# Side-chain recognition between a minibinder and 5-hydroxyisourate hydrolase

The target is bacterial 5-hydroxyisourate hydrolase.

Target sequence: MSEQTAARLTTHVLDTSLGRPASGIAVTLWRLGHGGGREKVAEAVTNADGRCDAPLMAGETFAVGEYELVFAAGTYFDATGRDLPEPKFLSDVVIRFGIADKTHYHVPLLISPFGYSTYRGS

Starting binder sequence: SKNEEFSSLTAEDLKEMLIHNQKLVVSLLESKRAAGEKPTEDERKYIRETLDLIYHYAKEIIKREGSLSQRIIDLIKELIKKLRQQ

Here is the predicted structure of the unmutated complex.
């Protein structure tokens, strides 16, 4: 069979309130430990396409486990000139998910000031 | 123009954004009806802006693919039904 899938973790952030990619949103990936602690694995800022320039995890760093992606949506909303109440309804968006095998995991975020969606994409 | 603003988005991106926005507006309208409340002025502004985005996503999808999928059509019909129940 072919090498269709390399094990890696990617994201894509779309701003559904403005109808464009969410450029400049900070993304942090955490690996969860047995004792409730967490270890930072990667951090990035989305580019003009709303993507990270490199996978958040790939190659030898890719590992099965439990993870959280943390998106700094509140600071992103501030940077785009929104006039939102304080505290914001959404500030950090946290997605806890599991990686069960070494394949491509795509975890996108669709975001507006009043709601978000995520799913396992492709 | 709106076409230039969408140049970095794929047709699948546009569909996902349309679906997301439709769900948010329908959920808001259902919540208000269940509470016996009308949308506030801020909520009405949000609804208007979101409907405009849904319209432009649908137009761009049709431009690129020639039609909307049945799933998207059904979601738009549901949205119209909820708006008429206002």

All structures and binding effects here are model predictions, and experiments might show otherwise.

## 1. L53I

For the L53I variant, predicted affinity falls relative to the starting design, which remains the current lead. L53, on the binder's second helix, rests against target loop residues S17 and L18. Isoleucine is similarly hydrophobic but branches closer to the backbone. The variant cannot be placed reliably on the target, so no new contacts explain the cost of this small change.

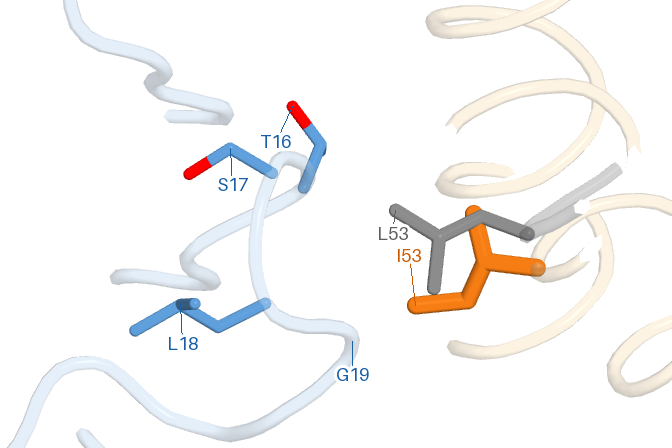
L53I near target T16, S17, L18 and G19, with the old side chain gray, the new one orange and target residues blue. Each close-up shows one of several predicted models, with close polar atoms joined by dashes; some don't hold up in repeat predictions, and the text doesn't count them.

## 2. N21Q

N21Q is predicted to weaken binding to the target. N21, on the binder's first helix, lies against target T16 and hydrogen-bonds to both its backbone and its side chain. Glutamine offers the same amide one methylene farther out, yet gives no dependable binding geometry. This suggests that the reach of the amide matters as well as its chemistry.

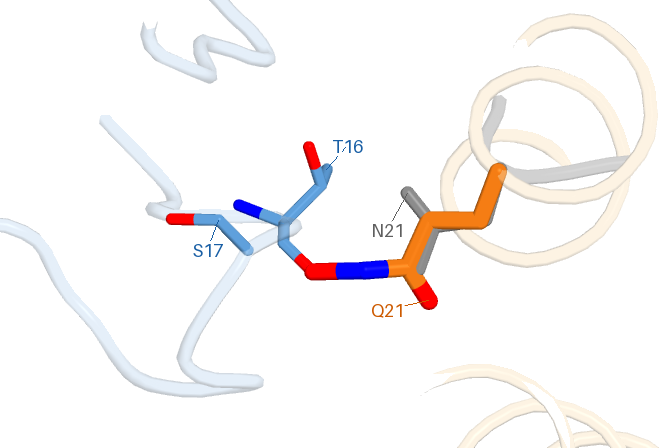
N21Q beside target T16 and S17.

## 3. H20I

The binder bearing H20I underperforms the current lead in the predictions. H20, on the first helix, hydrogen-bonds to target T16 and S117 while fitting against T16, L110 and Y116. With isoleucine, the binder's placement is uncertain. A hydrocarbon side chain cannot replace the polar bonds of the imidazole ring, which plausibly accounts for the loss.

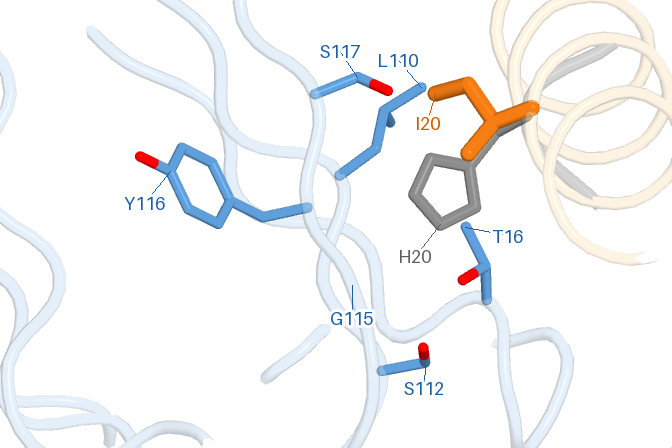
H20I, overlaid on the earlier design's pose, near target T16, L110, Y116 and S117.

## 4. D13L/L53F

Owing to D13L/L53F, the modelled complex weakens. In the lead, D13 on the first helix contacts target L14, and binder L53 meets target S17 and L18. Leucine might seem a natural partner for L14, and phenylalanine offers the loop more surface, but together they yield no well-defined complex. Either change could be responsible.

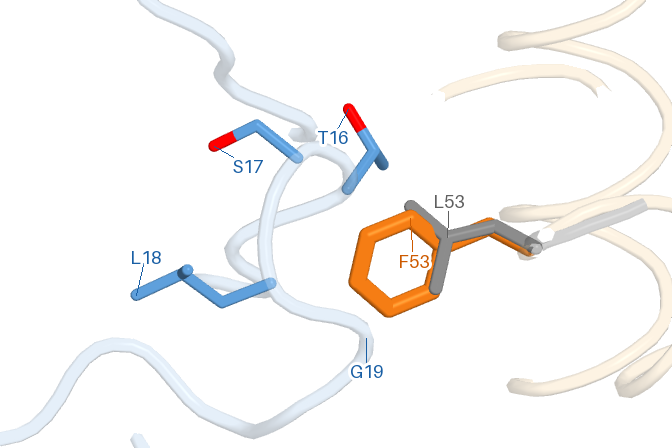
L53F, overlaid on the earlier design's pose, beside target T16 through G19.

## 5. E16Y/L53H

For the E16Y/L53H variant, computed affinity drops below that of the current lead. E16, on the first helix, originally lies against target Y119, while binder L53 covers target S17 and L18. Both positions now carry rings, and the binder has no reliable orientation. Their rigid shapes may fit poorly, although the two effects cannot be separated.

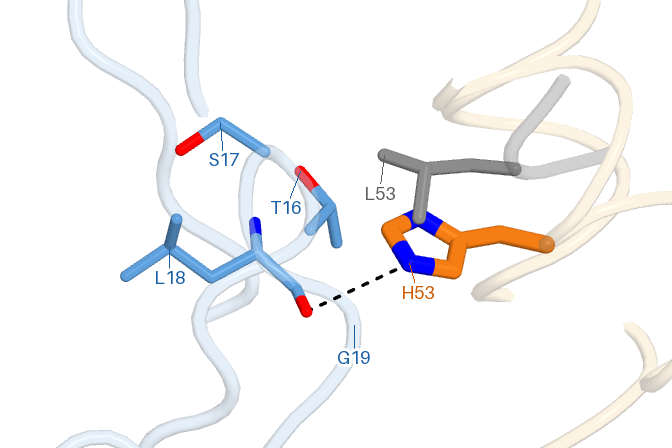
L53H beside target T16, S17, L18 and G19.

## 6. D42R

D42R strengthens predicted binding and is carried forward in the current lead. D42, on the second helix, has no lasting contact with the target, whereas the longer arginine just reaches target loop residues L84 and P85. So light a touch is an incomplete explanation. Target D83 is nearby, and exchanging a negative charge for a positive one may make the approach to this loop more favorable.

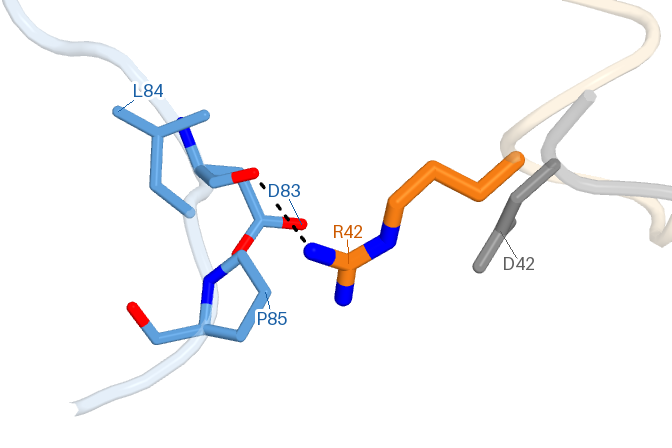
D42R near target D83, L84 and P85.

## 7. L9T/N21F

The binder bearing L9T/N21F is predicted to underperform the current lead by a wide margin. L9, in the loop before the first helix, normally makes a nonpolar contact with target P21. Threonine is smaller and more polar, and phenylalanine cannot reproduce the hydrogen bonds from binder N21 to target T16. No trustworthy arrangement emerges. N21Q already points to position 21 as sensitive, but L9T may share the cost.

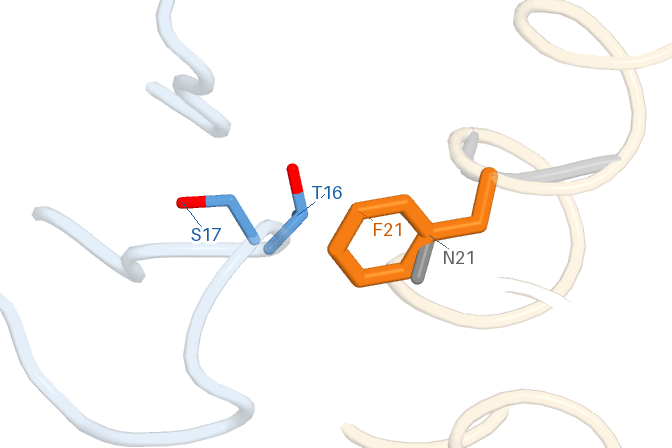
N21F, overlaid on the earlier design's pose, beside target T16 and S17.

## 8. H20N

Owing to H20N, the complex is expected to weaken. Asparagine preserves the hydrogen bond to target T16 and the packing against T16 and L110, but loses the bond to S117 and the contact with Y116. Binder F6 gains a contact with target G19, which does not make up the difference. Polarity alone appears insufficient at position 20, where histidine can bridge the target's loop and strand.

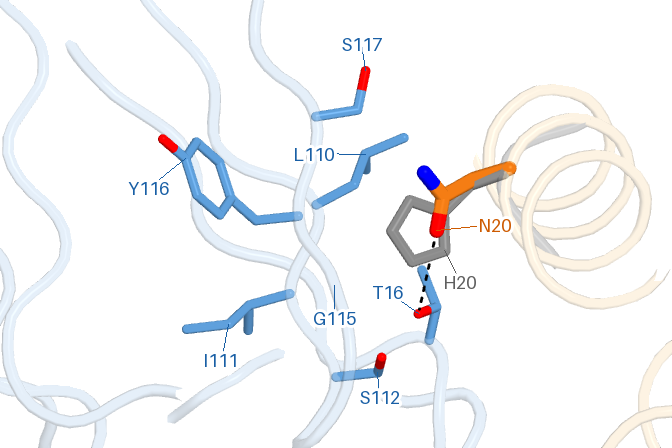
H20N among target residues including T16, L110, Y116 and S117.

## 9. E5D/E16R

For the E5D/E16R variant, predicted affinity rises, and both changes join D42R in the current lead. Binder loop residue E5 only grazes target G19 and R20, and the shorter aspartate has no persistent contact. At binder position 16, arginine keeps the packing against target Y119 and adds a hydrogen bond to it. Binder L9 also gains a contact with target L14. The bond donated by arginine is a plausible source of the gain, but neither change is tested alone.

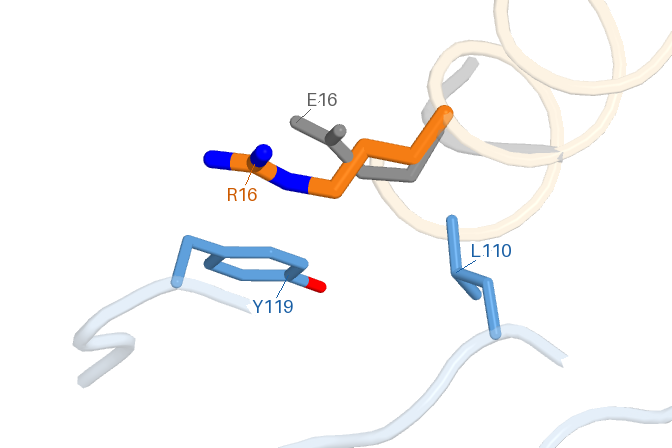
E16R near target L110 and Y119.

## 10. R16K/L53V

R16K/L53V weakens modelled binding. Like arginine, lysine lies against target Y119 and hydrogen-bonds to it. Valine merely brushes target T16 and S17, whereas leucine in this lead covers S17, L18 and G19. Elsewhere, binder F6 meets target G19, and binder Y57 gains hydrogen bonds to the target backbone at T16 and G19. Reduced packing or the loss of the guanidinium group might outweigh these additions, but the contacts do not settle which.

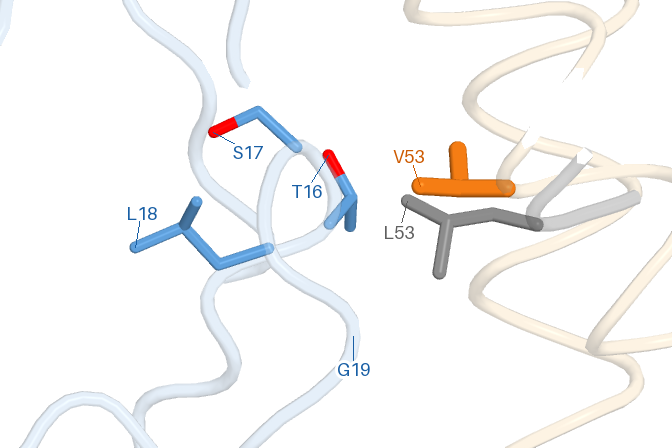
L53V beside target T16, S17, L18 and G19.

## 11. M17Y/Y57L

The binder bearing M17Y/Y57L falls far short of the current lead in predicted binding. M17, on the first helix, lies across target L14, T16 and G19, and Y57, on the second, also meets G19. The variant puts a rigid ring in place of a flexible chain and removes a ring on the other helix. It has no convincing bound position, perhaps because packing around target G19 is disturbed.

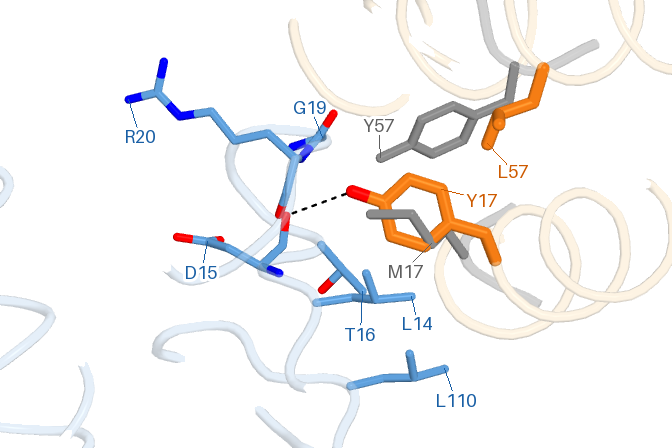
M17Y/Y57L near target L14, T16, G19 and R20.

## 12. M17W/H20T

Owing to M17W/H20T, the computed complex weakens greatly, and its geometry becomes uncertain. Tryptophan is much bulkier than the methionine that fits against target L14, T16 and G19. Threonine is probably too short to link target T16 and S117 as histidine does. Crowding and lost hydrogen bonds may both contribute.

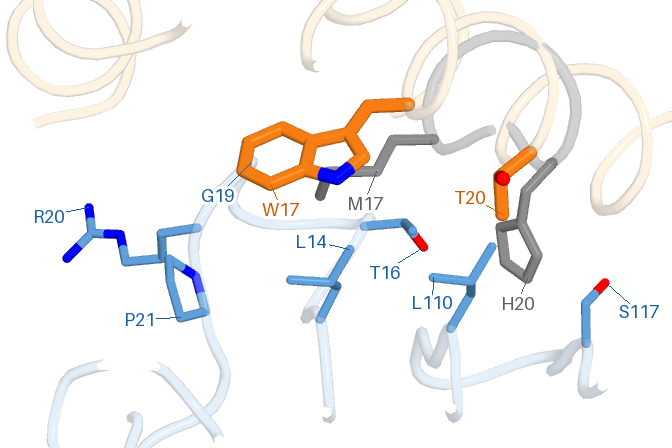
M17W/H20T near target L14, T16, G19, L110 and S117.

## 13. M17Y

For the M17Y variant, predicted affinity falls sharply relative to the current lead. Methionine's contacts with target L14, T16 and G19 give way to an unresolved binding mode, even with binder Y57 retained. M17Y alone is thus enough for a large loss, and the effect of Y57L in variant 11 remains unknown. The site likely needs a slender chain that can bend along the target surface.

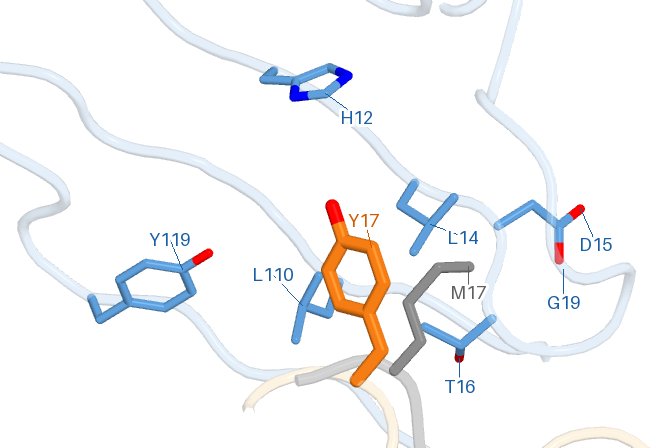
M17Y among target residues including H12, L14, T16 and G19.

## 14. E4Y

E4Y greatly strengthens predicted binding and enters the current lead. E4, in the binder's N-terminal loop, makes no sustained contact, while tyrosine lightly touches target L18. Binder F6 gains packing against target G19, and binder Y57 gains a hydrogen bond to the backbone of target T16, although binder L9 loses its contact with target L14. An aromatic ring may suit the nearby leucine better than a carboxylate does and help the interface settle. The direct contact alone hardly explains so large a gain.

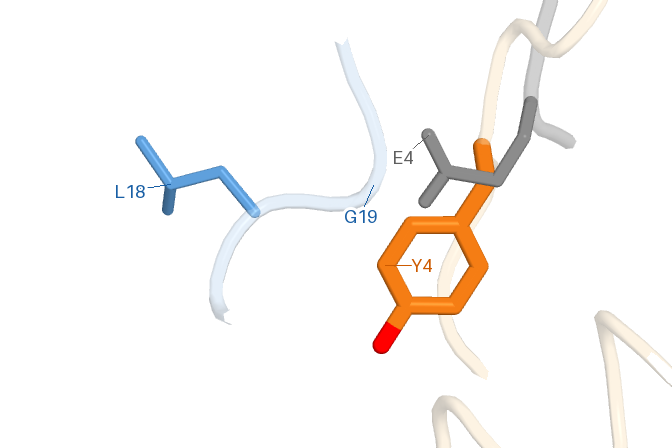
E4Y near target L18 and G19.

## 15. L53V

The binder bearing L53V performs about like the current lead in the predictions, and the change is not kept. Leucine in this lead rests only on target S17. Valine skims target T16 and S17, and binder H20 loses its hydrogen bond to T16, with no clear net cost. This tolerance casts suspicion on R16K in variant 10, though that binder lacked Y4. It also argues against reading L53I as a general penalty on branching near the backbone.

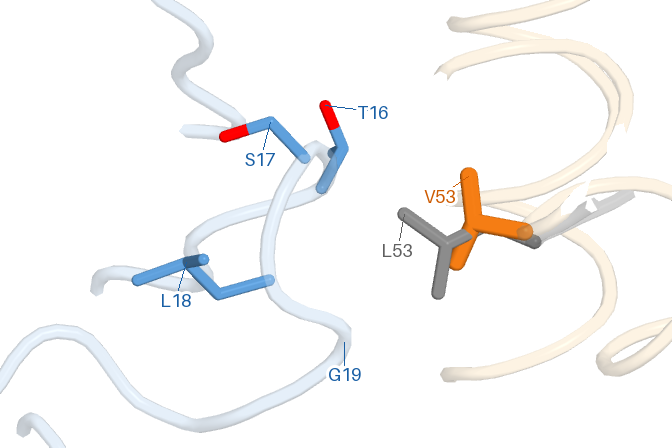
L53V alongside target T16 through G19.

## 16. H20I/L53Y

Owing to H20I/L53Y, the modelled complex weakens severely. Isoleucine contacts target T16 and S117, but lacks histidine's hydrogen bonds to them and its packing against L110 and Y116. Tyrosine extends the contact at binder position 53 from target S17 to L18 and G19. Binder L9 also regains target L14, and binder Y57 bonds to the backbone of target G19. The added contacts apparently cannot replace histidine, in keeping with H20I alone, although L53Y may carry its own penalty.

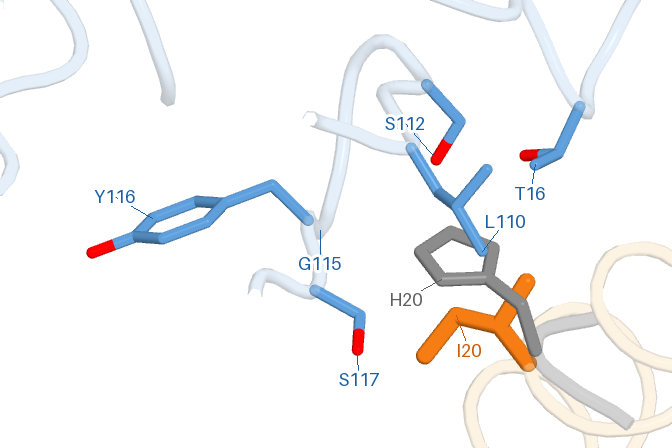
H20I near target T16, L110, Y116 and S117.

## What the target wants from a binder

The best design is variant 14, which carries E4Y/E5D/E16R/D42R. Its predicted binding is far better than that of the starting design, and its interface is modelled with confidence.

Final binder sequence: SKNYDFSSLTAEDLKRMLIHNQKLVVSLLESKRAAGEKPTERERKYIRETLDLIYHYAKEIIKREGSLSQRIIDLIKELIKKLRQQ

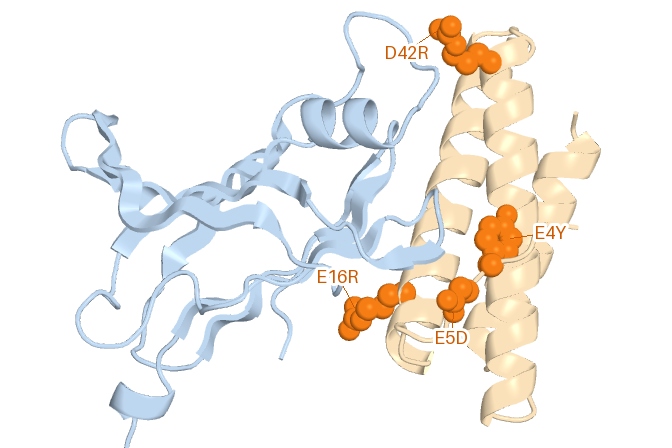
The final complex, with the target pale blue, the binder pale orange and the side chains that differ from the start as orange spheres.

The predictions favor a first helix that fits closely around target T16: flexible methionine at binder position 17, histidine at 20 to bridge target T16 and S117, and the short amide of asparagine at 21. Binder F6, L9, D13, L24 and Y46 add packing against target G19, P21, L14, G115 and F114, respectively, and binder Y57 bonds to the target backbone. None of these supporting residues is tested alone.

At the edges, the predictions favor tyrosine at binder position 4 near target L18, arginine at 42 near target P85 and, with less certain credit, arginine at 16 against target Y119. Each replaces an acidic residue. Position 53 is suited by leucine and tolerates valine in the final design.

The changes to avoid, by these predictions, are aromatic bulk at position 17, a longer or nonpolar side chain at 21, and shorter polar or purely hydrocarbon side chains at 20. Isoleucine at 53 is unfavorable in the starting design, and rings there appear only in paired changes that weaken predicted binding.